Designing a minibinder for a bacterial DUF2911 domain-containing protein

Target: MFWFLLFLLQVPRSQHGSVTQRVGMTDIAISYNRPVARGRELFGSLVRWGHIWHPGADSATTISFSKDVTIDGHALAAGRYSLWTIPDAPPKPWTVIFNRGVGGWHTNYPGESQDALRISVSSETGPHMETLTYYFPVVDADSAVLRLQWGTVIVPMKIKATQ

Starting design: ERARYLDRLERLRELKRAIEADPNSEELRAAAPERRRLLQESLRAVPSERFKREMGDGPLAREFDALVNFAAMYEISQ

The two are predicted to dock like this:
Amino acid sequence: MFWFLLFLLQVPRSQHGSVTQRVGMTDIAISYNRPVARGRELFGSLVRWGHIWHPGADSATTISFSKDVTIDGHALAAGRYSLWTIPDAPPKPWTVIFNRGVGGWHTNYPGESQDALRISVSSETGPHMETLTYYFPVVDADSAVLRLQWGTVIVPMKIKATQ
Amino acid sequence: ERARYLDRLERLRELKRAIEADPNSEELRAAAPERRRLLQESLRAVPSERFKREMGDGPLAREFDALVNFAAMYEISQ
């Protein structure tokens, strides 16, 4: 067995992806590893209600903003953040957390003292998304909708450029 | 019930230590069936009223819950 073949056999089961979106004069970038459902029960099982969850895998998901924004009307300064959530079953809202502690492993929430923003977001239901995905289904002149989707769960947030 | 619970707790502690040491180790890959069984057992664990009185909502119950959450997030990535 050669190192090259061993390396290929050890490809992460949650491969890396990224998405960028320009909104007005602001650049938004998300870097994350993407877990795959693989026929598992997700929300209410592996993703427990009421417990901190990093939506991603391995290294923590990061989101960056080149300028100040609002997220669902709440101010968030330009910078780079790790993303965390506290999921909850509908009709209870999720908590979405933007945290200043970046570079950590996905199982290690840095703590509330480093939270930059906590918002309540109502989840939605949609078609099954096999691989966890961040995407922008709507982009307007100075705003966009960001969705986190995995399985049938959608967590939408409206991002508005302040400039 | 208590003995099984404490055994699961120690096994979850060991699992967390192994993941923290090297999340991509051959040991962890080889132990995947045992990891998944431990997680499933722990997710299905429902404390009895007697067990709740012994544990309360004290440090052990909080540690168990945190360890289950840690193991679940690791399993998600696999």

All structures and binding effects here are computed, not measured in a laboratory.

The 78-residue binder rests mainly on target loops, using its fourth helix (starting contacts span residues 65–77). Binder Asp65 forms a salt bridge with target Arg48, Met73 lies against target Trp53, and Ile76 sits among hydrophobic side chains. Each mutant is compared with the baseline, the best design so far. Swaps are always in the binder, and the partners they touch belong to the target.

1. How does swapping alanine 72 to valine and serine 77 to arginine alter the interaction? Ala72 grazes Leu46, while Ser77 touches Ala57 and hydrogen-bonds through its backbone to Ser14. Prediction: it is essentially unaltered, and the baseline stays. Arg77 gains a salt bridge to Asp58, but binder Asp65 loses its bridge to Arg48, so the effects may cancel.

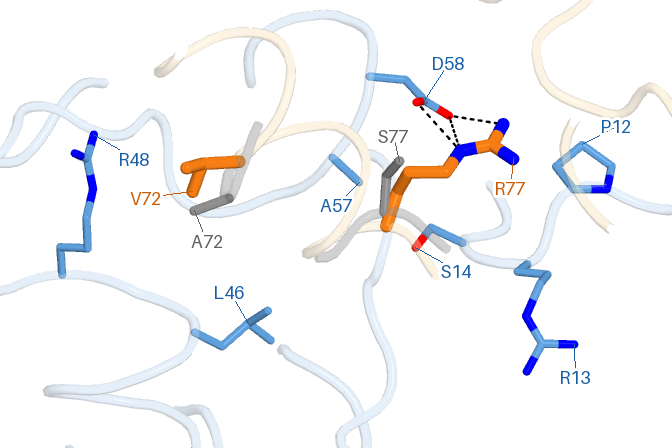
Serine 77 to arginine and alanine 72 to valine near Asp58 and Leu46, with old side chains gray, new ones orange and target residues blue. Here and below, any dashes link polar atoms that lie close in one sampled model; the description keeps to bonds found in a majority of the models.

2. What follows from swapping only serine 77, beside Ala57, to glutamine? Prediction: decline. Gln77 adds hydrogen bonds to His106 and the Asp58 backbone, so the contacts do not explain the result.

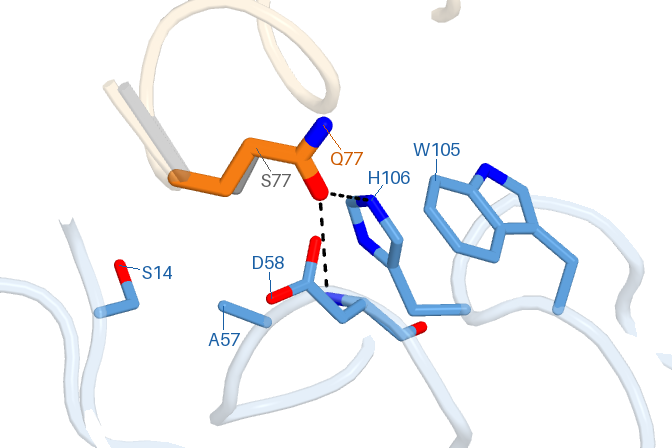
Serine 77 to glutamine, with Asp58 and His106.

3. Up, down or flat for glutamate 20 to aspartate with isoleucine 76 to valine? Glu20, in helix 1, has no lasting partner; Ile76 touches Pro35, Leu46, Val47, Trp53 and Trp150. Prediction: up, making this mutant the baseline. Asp20 also lacks partners. Val76 gives up Val47 and Trp53, while binder Met73 gains Ile52 and a backbone hydrogen bond to His106. A smaller residue may let the helix settle, though neither swap is tested alone.

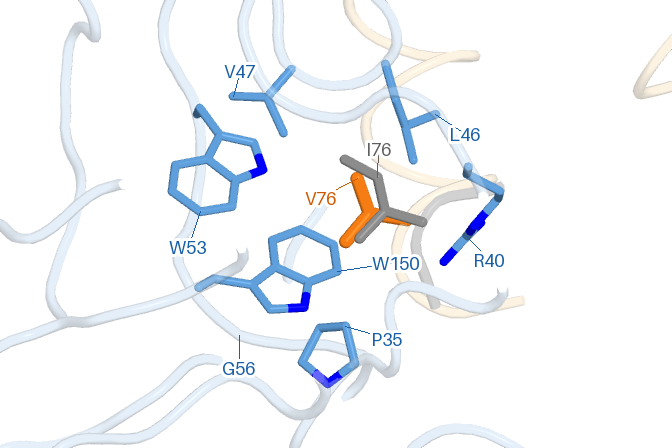
Isoleucine 76 to valine, among Pro35, Leu46 and Trp150.

4. Does serine 77 to alanine, next to Ser14 and Ala57, leave binding unchanged? Prediction: no, it rises, and Ala77 joins the baseline. Alanine keeps both contacts and adds His106, while binder Asn69 gains a hydrogen bond to Arg48. A methyl group probably packs here without the cost of burying a hydroxyl.

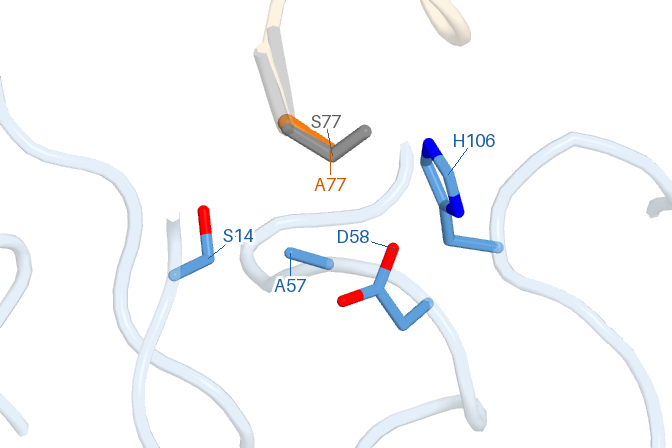
Serine 77 to alanine, with Ala57 and His106.

5. Does swapping asparagine 69 to glutamine and valine 76 to isoleucine leave less affinity? Asn69 touches His51 and hydrogen-bonds to Arg48 and the Ile52 backbone; Val76 touches Pro35, Leu46 and Trp150. Prediction: yes, less. Gln69 keeps those partners and Ile76 regains Val47 and Trp53, but binder Met73 loses Ile52 and Ala77 loses His106. Either longer side chain could be displacing the helix.

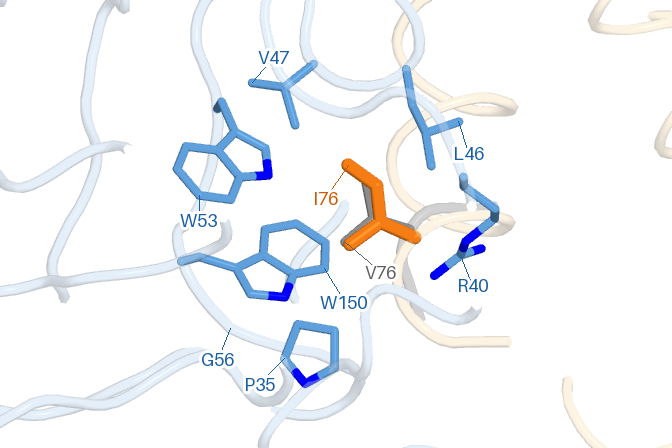
Valine 76 to isoleucine, with Val47 and Trp53.

6. Is a mutant with asparagine 69 to methionine and phenylalanine 70 to isoleucine stronger or weaker? Asn69 holds Arg48, His51 and Ile52; Phe70 rests on Thr107. Prediction: much weaker. Ile70 still meets Thr107, but Met69 only brushes Arg48 and Ile52. Losing the amide's hydrogen bonds is a plausible cause, though the swaps are not separated.

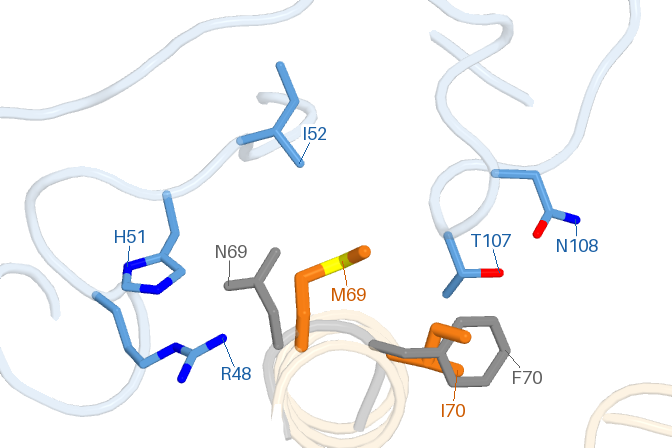
Asparagine 69 to methionine and phenylalanine 70 to isoleucine, near Ile52 and Thr107.

7. How does proline 23 to leucine, in a binder loop resting on Trp105, alter the interaction? Prediction: it is greatly diminished. Leu23 still touches Trp105, but binder Leu43 and the Asp65 backbone lose contact with Arg48. Proline's rigid ring may hold the loop in a shape that positions the helices.

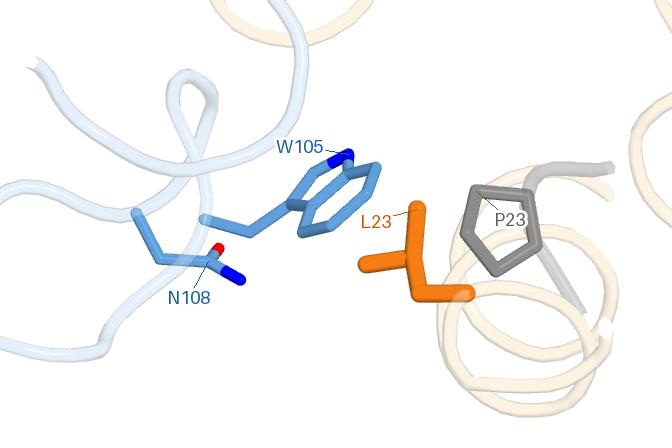
Proline 23 to leucine, beside Trp105.

8. What verdict describes swapping arginine 29 to glutamate and leucine 39 to tyrosine? These helix 2 residues skim Gln10 and Leu46, respectively. Prediction: decline, and a steep one. Glu29 forms a salt bridge with Arg13 and Tyr39 hydrogen-bonds to the Ser45 backbone, but binder Gln78 loses Arg13 and Ala77 loses His106. The new contacts may come at the expense of the binder's tip.

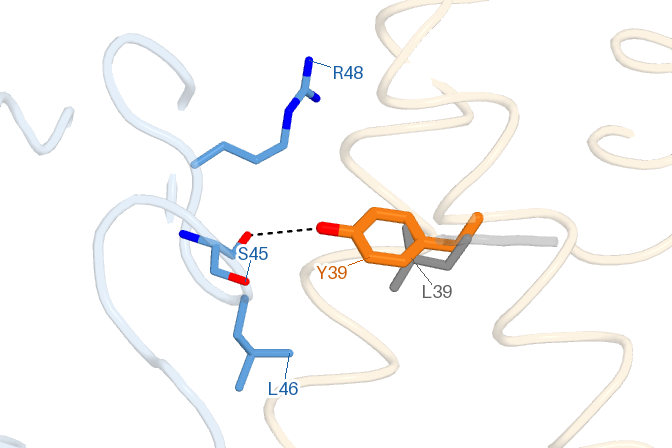
Leucine 39 to tyrosine, near Ser45 and Leu46.

9. Up, down or flat for methionine 73 to histidine? Met73 lies against Ile52, Trp53 and Thr107, its backbone bonded to His106. Prediction: down. His73 hydrogen-bonds to the His54 backbone but loses Ile52. A flexible, nonpolar chain probably fits this space better than a rigid ring.

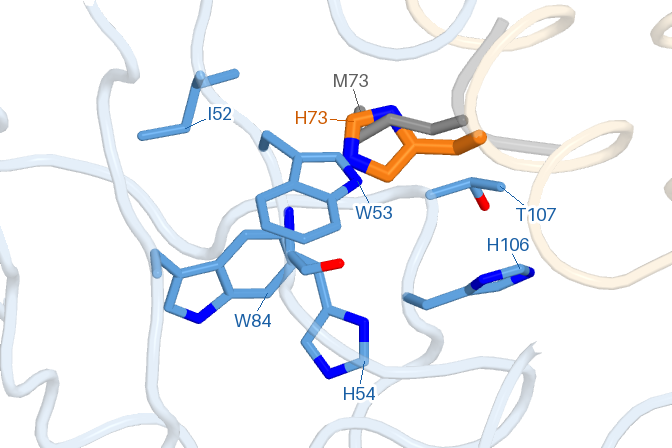
Methionine 73 to histidine, with Ile52, Trp53 and His54.

10. Does alanine 72 to leucine leave binding unchanged? Ala72 only brushes Leu46 and Arg48. Prediction: yes, roughly, and alanine stays. Leu72 leans on Arg48 while binder Leu43 loses that contact, apparently an even trade.

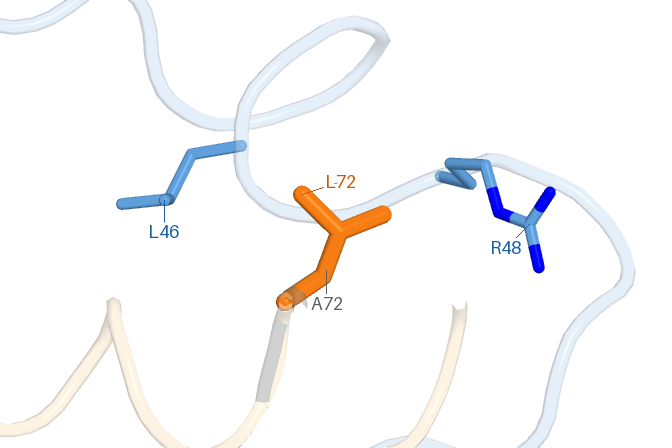
Alanine 72 to leucine, beside Leu46 and Arg48.

11. Does swapping asparagine 69 to leucine and alanine 72 to histidine leave less affinity? Asn69 hydrogen-bonds to Arg48 and Ile52, and Ala72 lies near Leu46 and Arg48. Prediction: yes, far less. Leu69 merely rests on Ile52. His72 bonds to the Leu46 backbone and presses on Arg48, which loses its salt bridge to binder Asp65. Together they seem to dismantle the polar network.

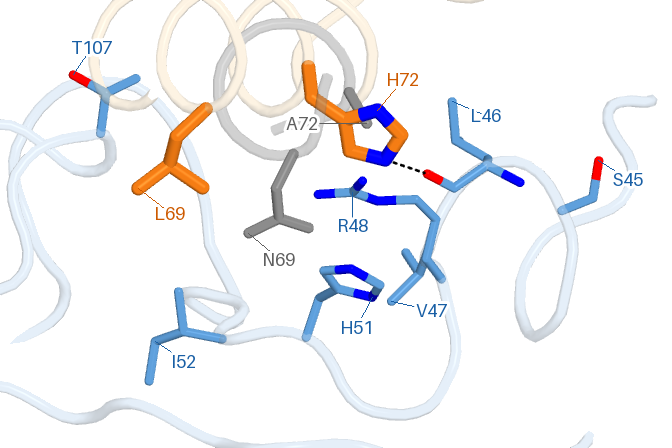
Asparagine 69 to leucine and alanine 72 to histidine, with Leu46, Arg48 and Ile52.

12. Is the arginine 29 to lysine mutant stronger or weaker? Arg29 just reaches Gln10. Prediction: neither, so the baseline stands. Lys29 keeps the positive charge but has no lasting partner, suggesting that the Gln10 contact matters little.

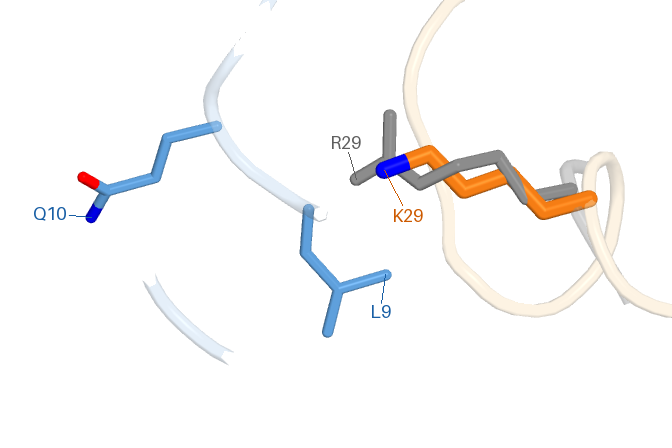
Arginine 29 to lysine, near Leu9 and Gln10.

13. How does swapping asparagine 24 to arginine and phenylalanine 70 to histidine alter the interaction? Asn24, in a loop, grazes Trp105; Phe70 lies on Thr107. Prediction: it is enhanced, and both swaps enter the baseline. The new residues keep the same partners, so contacts neither explain the gain nor show which swap deserves credit.

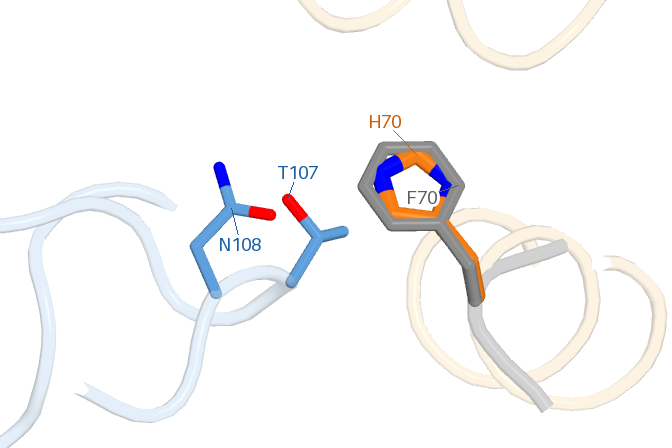
Phenylalanine 70 to histidine, beside Thr107 and Asn108.

14. What follows from asparagine 69 to tryptophan, where the amide sits among Arg48, His51 and Ile52? Prediction: decline, by a wide margin. Trp69 still bonds to the Ile52 backbone and reaches Thr107, but loses Arg48 and His51, while binder Asp65 loses hydrogen bonds to both. The site appears to need a compact polar group.

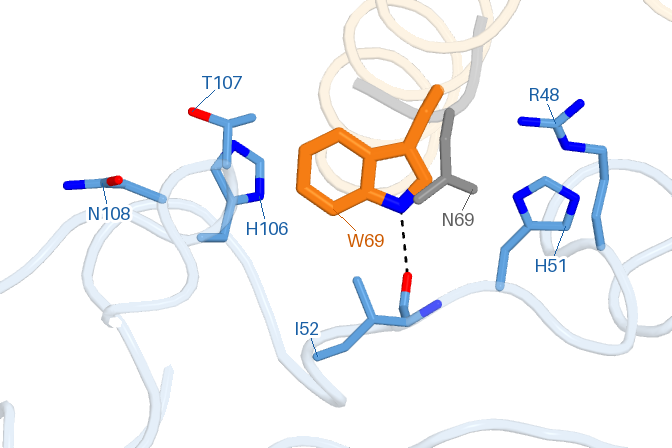
Asparagine 69 to tryptophan, with Arg48, His51 and Ile52.

15. Up, down or flat for methionine 73 to tryptophan with glutamate 75 to glutamine? Met73 nestles against Ile52, Trp53 and Thr107; Glu75 touches Leu46 and bonds through its backbone to Arg40. Prediction: sharply down. Gln75 keeps its partners and Trp73 adds Trp84, but binder Asp65 and Asn69 lose hydrogen bonds to His51 and Ile52, respectively. The bulky ring may shift the helix, although the lost charge could also matter.

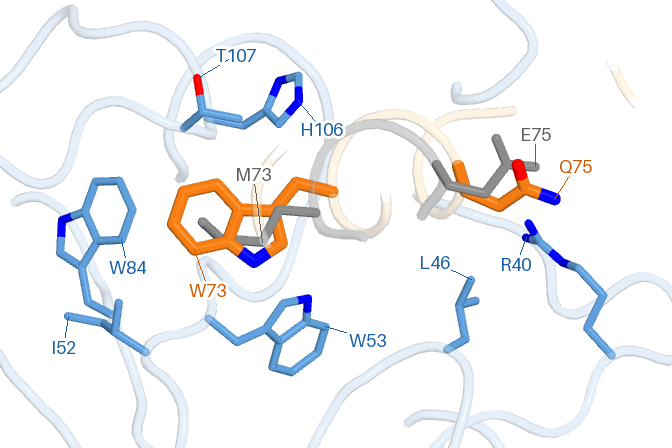
Methionine 73 to tryptophan and glutamate 75 to glutamine, with Trp53, Trp84 and Arg40.

16. Does alanine 72 to valine, alone this time, leave binding unchanged? Ala72 lightly touches Leu46. Prediction: no, it falls. Val72 brushes Leu46 and Val47, while binder Asn69 loses Arg48 and His51. Valine branches close to the backbone, which may suit this helical position less than alanine or leucine.

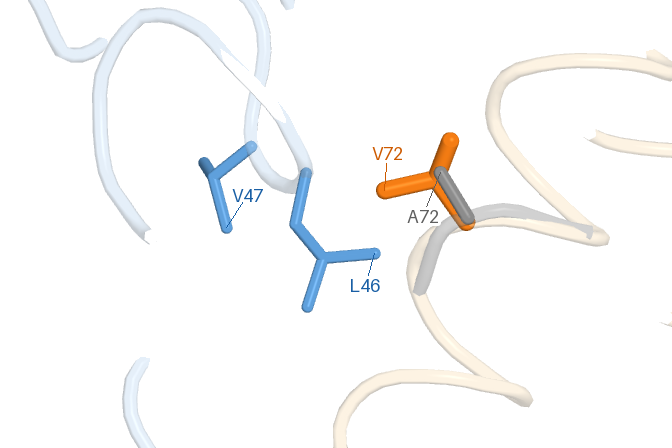
Alanine 72 to valine, beside Leu46 and Val47.

17. Does swapping alanine 72, at the edge of Leu46, to aspartate leave less affinity? Prediction: yes, much less. Asp72 forms a salt bridge with Arg48, but binder Asp65 and Asn69 lose their side-chain bonds to it. The new charge seems to draw Arg48 away from better partners.

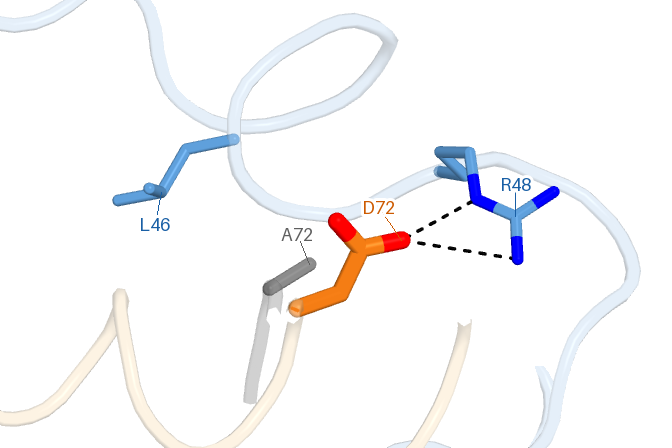
Alanine 72 to aspartate, with Leu46 and Arg48.

The best design is mutant 13, carrying Asp20, Arg24, His70, Val76 and Ala77. It is predicted to bind far better than the start, with a confidently modelled interface.

Final design: ERARYLDRLERLRELKRAIDADPRSEELRAAAPERRRLLQESLRAVPSERFKREMGDGPLAREFDALVNHAAMYEVAQ

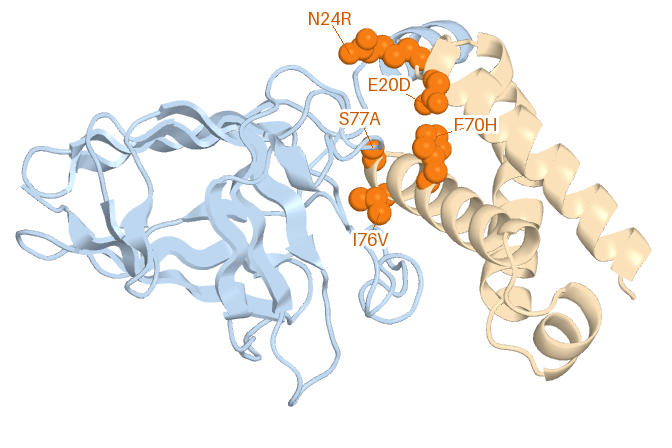
The final complex, target pale blue and binder pale orange, with side chains changed from the start as orange spheres.

For this target, the predictions favor a helix anchored by an acid at binder position 65 and a short amide at 69, together engaging target Arg48, His51 and the Ile52 backbone. They favor flexible methionine at 73 against target Trp53, and small nonpolar residues at the tip: valine at 76 near target Pro35, Leu46 and Trp150, and alanine at 77 by target Ala57. Binder positions 75–77 also supply backbone hydrogen bonds to target Arg40 and Ser14.

Proline is preferred at binder position 23, and alanine suffices at 72. Support for Arg24, His70 and Val76 comes only from paired swaps. The predictions argue against rings at 69 or 73, glutamine at 77, and valine or a competing acid at 72. Extra contacts often bring no predicted gain when they disturb existing ones.